# Substitutions in a minibinder against a Bythopirellula Hpt domain protein

The binder covers a largely helical surface of an Hpt domain protein from Bythopirellula, where leucine, methionine and phenylalanine side chains lie among acidic residues and arginines. It is a 74-residue minibinder that meets this surface with two helices. All structures here are predicted, and each binding outcome is computed from their interfaces rather than measured.

Target sequence: MKSTYEASSVKQQHRTDMPDYDLNAALERLGGSRELLRDMIGFYLEDYTILLDRIEDAAEAGDPISLARSAHSLKGLASNFDATEVIEASDATTLAARKSVGLMPEKEIAALSHAASELAEHLQAELDDGEISE

Starting binder sequence: NPIIDRMIREAAADFQREVLAVMAEMRRVRQLLRETGEARFRDRALDLEDEHHRLIQAYYARVAELAELRARLQ

The predicted pose of the binder on its target:
């Protein structure tokens, strides 16, 4: 049964059949503190939109230094959850910003925005389920 | 190994105290920036973002070190 592989050729670009974050590993790194994990999720939910707005503003201004800085900050937040897609998109945006001369990396920014928003949806669902409340 | 487990818990408690303080200050400073538009609050928020990143990376490095030691002792 190889239909999953072929039907998911898009999966090589986006790993949508499995979560790309790991709250169990995050919880372990936090010493088992569900309270701290919940607080860090809440902070991501508040902060990722601010960082995406700054990324868009930097792109409109043609400011690759601000772009790279904001992408790096978003990577830091996503690393708390081992959110690989956000981490990789942040690195790609940072690298592309450093290579740009007046041209902003629109594809990399769009991928980062999408990944960061998907992570937010999943993290919000984790809070709503209450699994990290225990 | 109960000694390593205690060291991990102590590192997590220290990290929790420090990161929560930074996150609270970041929220406060960003609210002030929204209300006033003043550059000093933007500059402060950028400094806090760097501190937040450094705290997280240092903590993850410490926990990874301790987890490796724990694995070696089992």
């Amino acid at each position: 049964m190889k239909s999953t592989y072929e039907a998911s050729s898009v999966k090589q670009q986006h790993r949508t059949d499995m979560p790309d974050y790991d709250l169990n590993a995050a919880l372990e790194r936090l010493g088992g503190s569900r309270e701290l994990l919940r607080d860090m999720i809440g902070f991501y939910l508040e902060d990722y939109t601010i960082l995406l707005d700054r990324i868009e503003d930097a792109a409109e201004a043609g400011d690759p230094i601000s772009l790279a800085r904001s992408a790096h900050s978003l990577k830091g937040l996503a690393s708390n959850f081992d959110a690989t897609e956000v981490i990789e998109a942040s690195d790609a945006t940072t690298l592309a910003a450093r290579k740009s001369v007046g041209l902003m990396p629109e594809k990399e920014i769009a991928a980062l925005s999408h990944a960061a928003s998907e992570l937010a949806e999943h993290l919000q669902a984790e809070l709503d389920d209450g699994e990290i409340s225990e | 190994n109960p000694i390593i487990d205690r060291m991990i818990r102590e590192a997590a408690a220290d990290f929790q105290r420090e990161v929560l303080a930074v996150m609270a200050e970041m929220r406060r400073v960003r609210q002030l920036l929204r209300e006033t538009g003043e550059a000093r609050f933007r500059d402060r928020a950028l400094d806090l973002e760097d501190e937040h990143h450094r705290l997280i990376q240092a903590y993850y490095a410490r926990v990874a070190e301790l987890a490796e030691l724990r694995a070696r002792l089992q």

Initially, binder helix 1 lies against target Leu30, Leu36 and Phe43 and forms salt bridges with target Glu46 and Asp47. Helix 2 reaches target Arg29, Arg54 and Arg69, among others. Each mutant is made from, and compared with, the best design so far.

(1) The helix 2 pair p.His53Phe and p.Val63Ile is predicted to be neutral. Binder position 53 exchanges a hydrogen bond to target His72 for packing against His72 and Gly76, possibly an even trade. Neither side chain at binder position 63 makes a lasting contact. The starting design is retained.

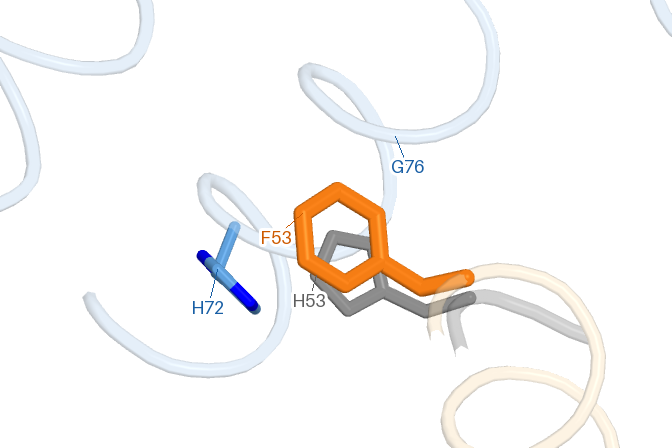
The p.His53Phe site, with the old side chain in gray, the new one in orange, and target His72 and Gly76 in blue. The close-ups each come from a single predicted structure, whose polar contacts are dashed; only those that persist from model to model count as bonds in the text.

(2) Together, p.Arg30Lys and p.Glu49Lys are predicted to weaken binding greatly. Beforehand, binder Arg30 in helix 1 pairs with target Asp47, while binder Glu49 in helix 2 pairs with target Arg54 and hydrogen-bonds to Ser73. The mutant cannot be placed reliably. Charge reversal beside Arg54 is a plausible cause, although the two effects are not separated.

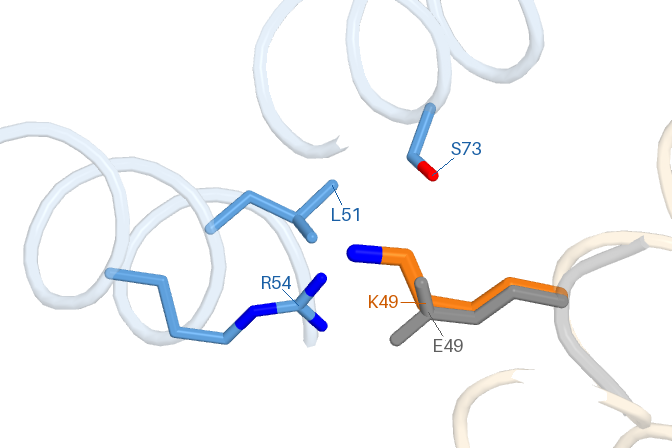
The p.Glu49Lys site with target Leu51, Arg54 and Ser73, the mutant superimposed on the earlier pose.

(3) Combining p.Gln16Gly with p.Leu20Ala is predicted to be deleterious. Both original helix 1 residues rest on target Leu36, and binder Leu20 also meets target Asp39. The mutant's placement is uncertain, but smaller side chains presumably cover less surface, and glycine may destabilize the helix.

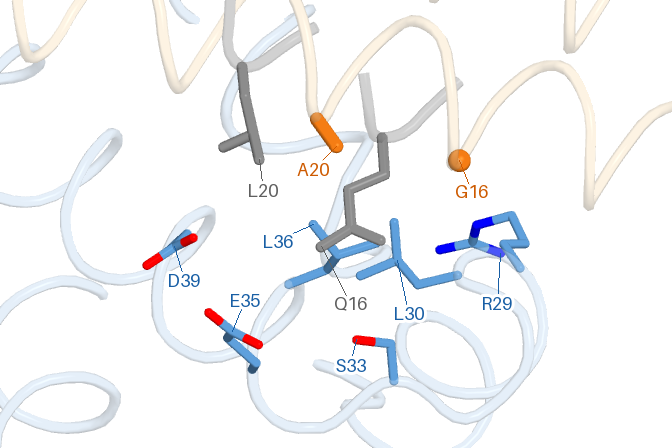
Substitutions p.Gln16Gly and p.Leu20Ala, with target Glu35, Leu36 and Asp39.

(4) The substitutions p.Gln16Arg and p.Asp43Glu are predicted to boost binding substantially. Binder Arg16 keeps the contact with target Leu36 and adds salt bridges to Glu35 and Asp39. Packing is redistributed elsewhere, with binder Ile56 now reaching target Met40. Binder position 43, in helix 2, has no stable partner before or after, so charge complementarity at Arg16 is the likelier, though unisolated, explanation. Both substitutions are carried forward.

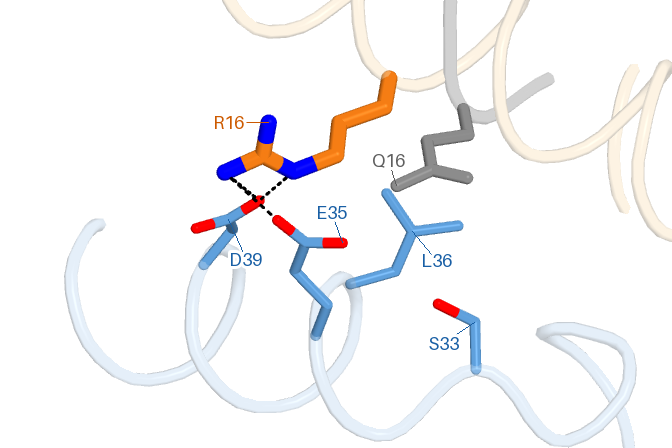
The p.Gln16Arg site with target Glu35, Leu36 and Asp39.

(5) A neutral effect is predicted for p.Asp50Glu. This helix 2 position gives up its salt bridge to target Arg69 and now only grazes it, suggesting that the bridge is dispensable. The substitution is not kept.

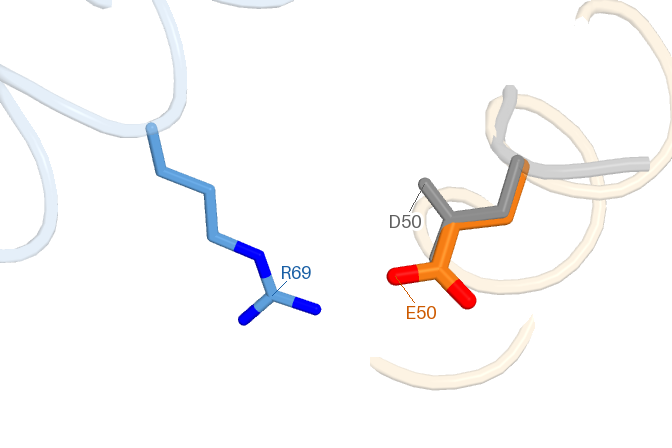
The p.Asp50Glu site with target Arg69.

(6) With p.Arg16Leu, binding is predicted to diminish. The salt bridges to target Glu35 and Asp39 disappear, and the binder adopts a different pose, with the leucine against target Leu30 and Gly31. Hydrophobic bulk apparently cannot replace a positive charge here.

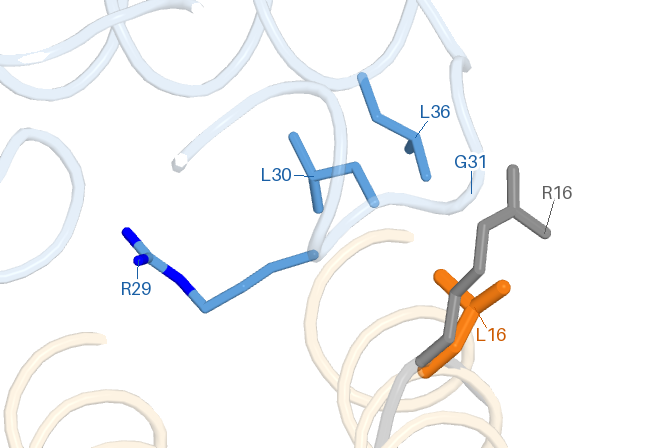
The p.Arg16Leu site with target Leu30, Gly31 and Leu36, the old binder superimposed on the new pose.

(7) The substitution p.Glu49Asp is predicted to be strongly deleterious. One methylene shorter, aspartate loses the bonds to target Arg54 and Ser73 and sits against Leu51, near the like-charged Asp47. Binder Arg30 also loses its bridge to that target aspartate. Reach seems to matter even when charge is preserved.

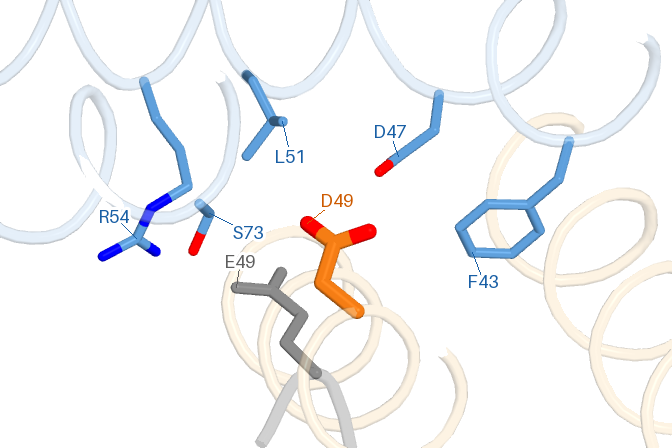
The p.Glu49Asp site with target Asp47, Leu51, Arg54 and Ser73.

(8) Introducing p.Leu46Phe is predicted to strengthen binding greatly. In helix 2, leucine meets only target Arg69, whereas phenylalanine spans Arg54, Ser66 and Arg69, probably because a broad aromatic ring packs well against arginines. Binder Val19 and Leu20 replace Met26 on target Phe43, and binder Glu43 gains a salt bridge to target Arg69. This mutant becomes the best design so far.

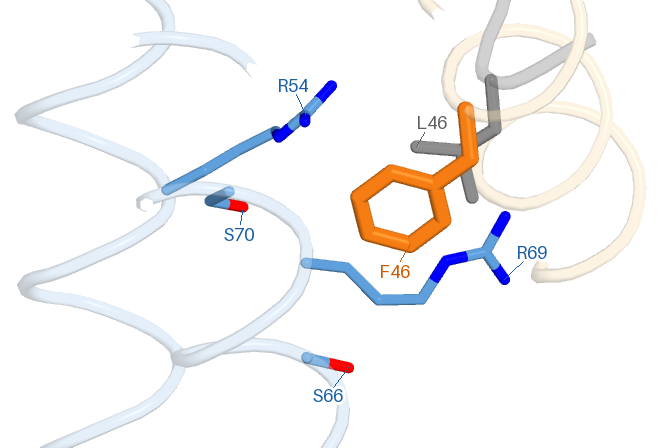
The p.Leu46Phe site with target Arg54, Ser66 and Arg69.

(9) Pairing p.Phe46Asp with p.Tyr60Phe is predicted to diminish binding sharply. Binder Asp46 forms a salt bridge with target Arg54 but leaves Ser66. Farther along helix 2, Phe60 lacks a hydroxyl, and the hydrogen bond to target Asn80 is lost. The pose shifts, and the new bridge evidently fails to offset the combined losses.

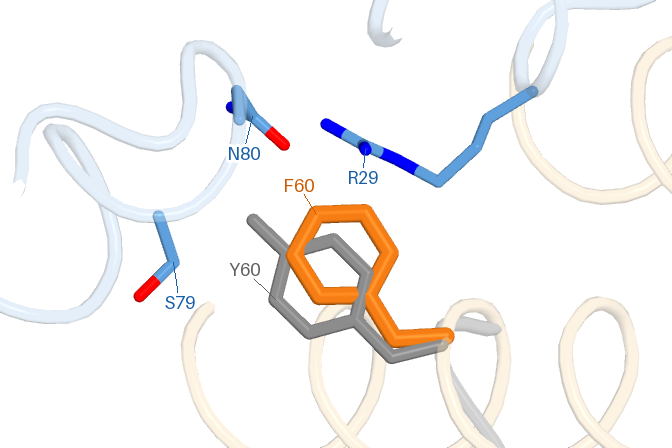
The p.Tyr60Phe site with target Arg29, Ser79 and Asn80, the old binder superimposed on the new pose.

(10) For p.Ile8Thr with p.Tyr60His, much weaker binding is predicted. Binder His60 still touches target Arg29 but loses Leu30 and Asn80 as the binder moves. Ile8, in binder helix 1, has only a glancing contact with target Gly31 to lose, which points to the tyrosine without proving its role.

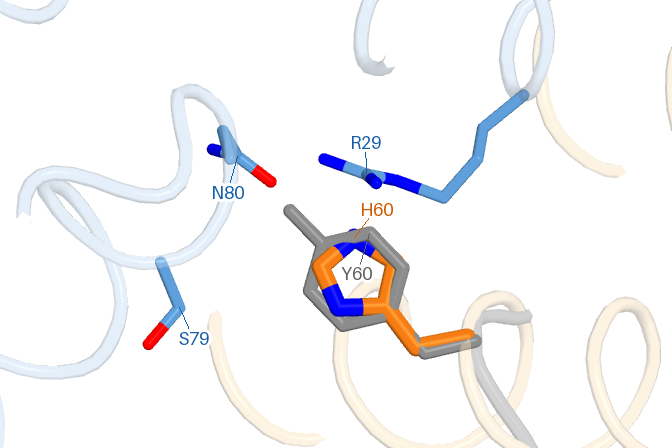
The p.Tyr60His site with target Arg29, Ser79 and Asn80, the old binder overlaid on the new pose.

(11) The reversion p.Glu43Asp is predicted to be neutral. It removes a salt bridge to target Arg69 at no evident cost, supporting binder Arg16 as the source of the gain in mutant 4. The binder keeps Glu43.

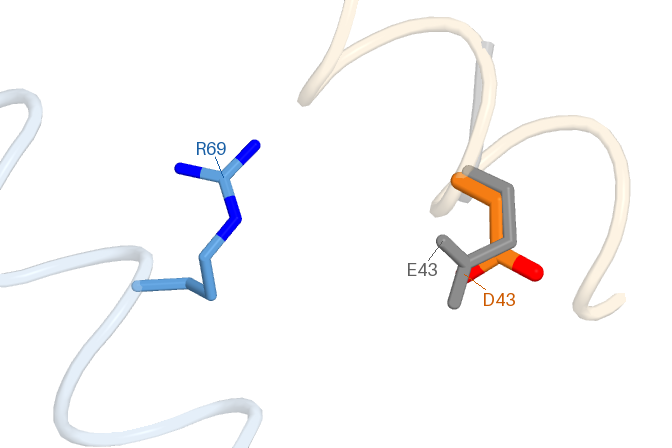
The p.Glu43Asp site with target Arg69.

(12) Jointly, p.Arg42Asn and p.Glu49Asp are predicted to be highly deleterious. Binder position 42, in helix 2, goes from brushing target Ser66 to hydrogen-bonding with Arg54. Binder Asp49, however, again loses target Arg54 and Ser73 and approaches Asp47, which may account for the result, as in mutant 7.

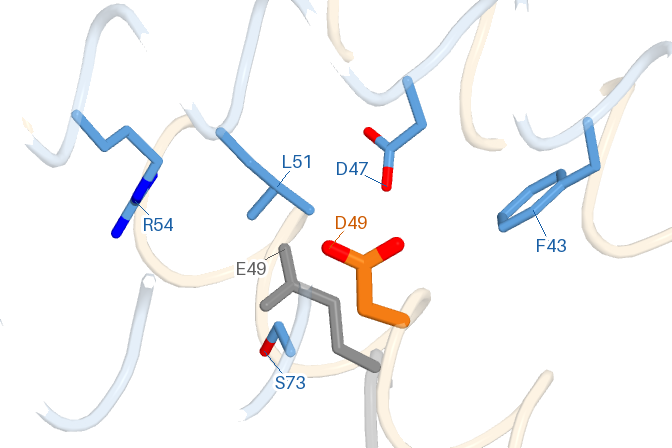
The p.Glu49Asp site with target Asp47, Arg54 and Ser73.

(13) On its own, p.Phe46Lys is predicted to weaken binding severely. Lysine scarcely reaches target Arg54 and abandons Ser66 and Arg69, and in the shifted pose binder Val19 and Leu20 leave target Phe43. Both the missing ring and a positive charge between arginines probably contribute.

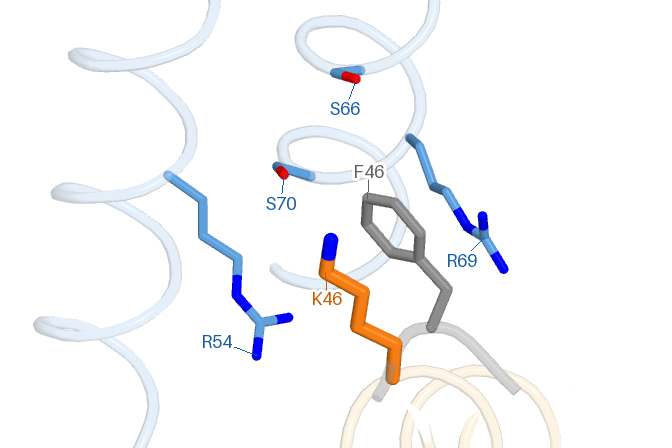
The p.Phe46Lys site with target Arg54, Ser66 and Arg69.

(14) The combination of p.Phe46His and p.Tyr60Asp is predicted to diminish binding greatly. Binder His46 hydrogen-bonds to target Arg54 and Arg69 but loses Ser66. Binder Asp60 pairs with target Arg29, yet gives up Leu30 and Asn80 and lies near the like-charged Asp82. The pose moves, parting binder Arg16 from target Glu35. The new polar bonds seem a poor exchange for the original aromatic packing.

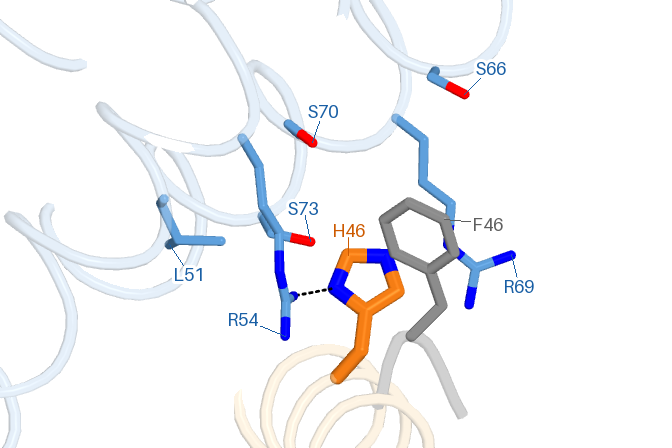
The p.Phe46His site with target Arg54, Ser66 and Arg69.

(15) A mutant carrying p.Ala12Gln and p.Val63Lys is predicted to bind far more weakly. Binder Ala12 in helix 1 skims target Leu36, and binder Val63 rests on target Gly31 in the best design so far. Neither replacement holds a contact, the pose shifts, and binder Arg16 loses its bridge to target Asp39. Long polar side chains may fit poorly at one or both sites.

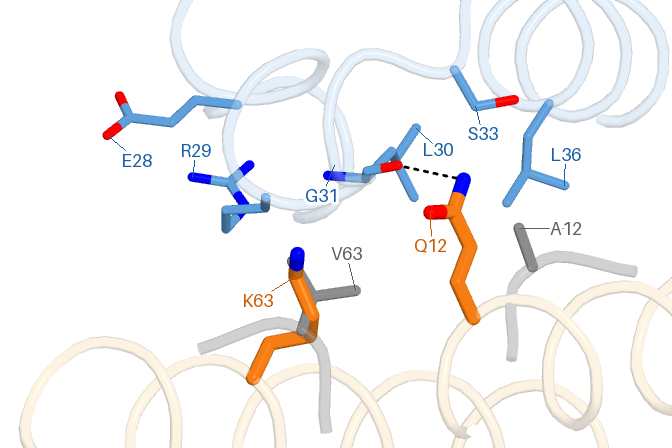
Substitutions p.Ala12Gln and p.Val63Lys, with target Leu30, Gly31 and Leu36.

(16) Tested alone in the binder that carries Phe46, p.Glu49Asp is predicted to be strongly deleterious. This time aspartate keeps the bonds to target Arg54 and Ser73, so its own contacts do not explain the outcome. Binder Val19 and Leu20 lose target Phe43, and binder Phe46 moves from target Ser66 to Ser70. The shorter acid may hold its partners only at the expense of packing elsewhere.

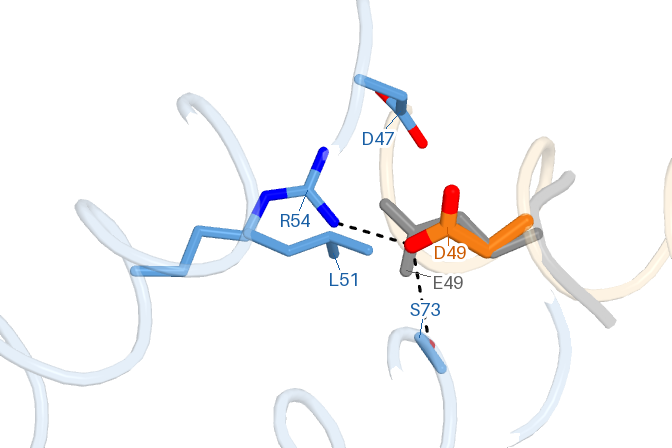
The p.Glu49Asp site with target Leu51, Arg54 and Ser73.

(17) With p.Phe46Leu and p.Tyr60Asn, binding is predicted to weaken greatly. Binder Leu46 retains target Arg54 and Arg69 but not Ser66, while binder Asn60 makes only marginal contact with target Arg29 in a displaced pose. The loss of either ring, or both, could be responsible.

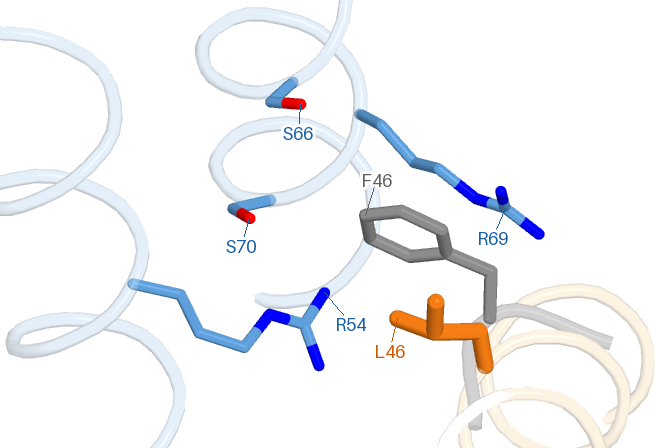
The p.Phe46Leu site with target Arg54, Ser66 and Arg69.

The best design overall is mutant 8, which carries p.Gln16Arg, p.Asp43Glu and p.Leu46Phe. Its interface is modelled with confidence, and it is predicted to bind far more strongly than the starting design.

Final binder sequence: NPIIDRMIREAAADFRREVLAVMAEMRRVRQLLRETGEARFRERAFDLEDEHHRLIQAYYARVAELAELRARLQ

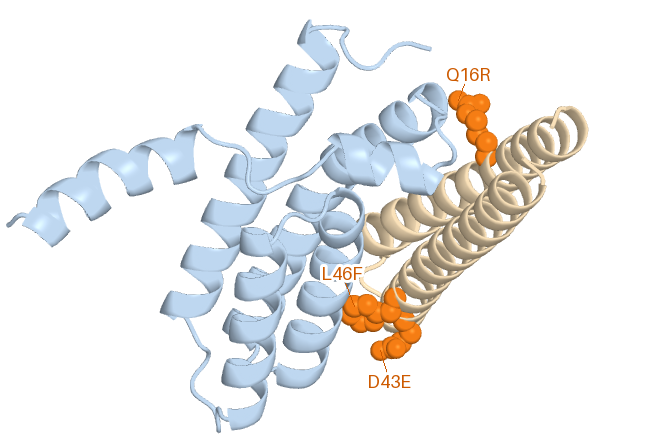
The final complex, with the target in pale blue, the binder in pale orange, and side chains that differ from the start as orange spheres.

On binder helix 1, the predictions favor arginine at position 16, where it covers target Leu36 and pairs with Glu35 and Asp39. The favored model also sets hydrophobic binder Val19, Leu20 and Met23 against target Phe43, and binder Arg27 and Arg30 against target Glu46 and Asp47, although none of these positions is tested alone.

On binder helix 2, they favor phenylalanine at position 46, between target Arg54 and Arg69, and glutamate at position 49, reaching target Arg54 and Ser73. Double mutants suggest, less directly, keeping binder Tyr60 for its packing and its hydrogen bond to target Asn80, and compact nonpolar residues at binder positions 12 and 63. The predictions disfavor leucine at binder position 16, lysine at 46 and aspartate at 49. Individual salt bridges to target Arg69 appear to matter little, and new polar bonds gained at the cost of aromatic packing are not expected to help.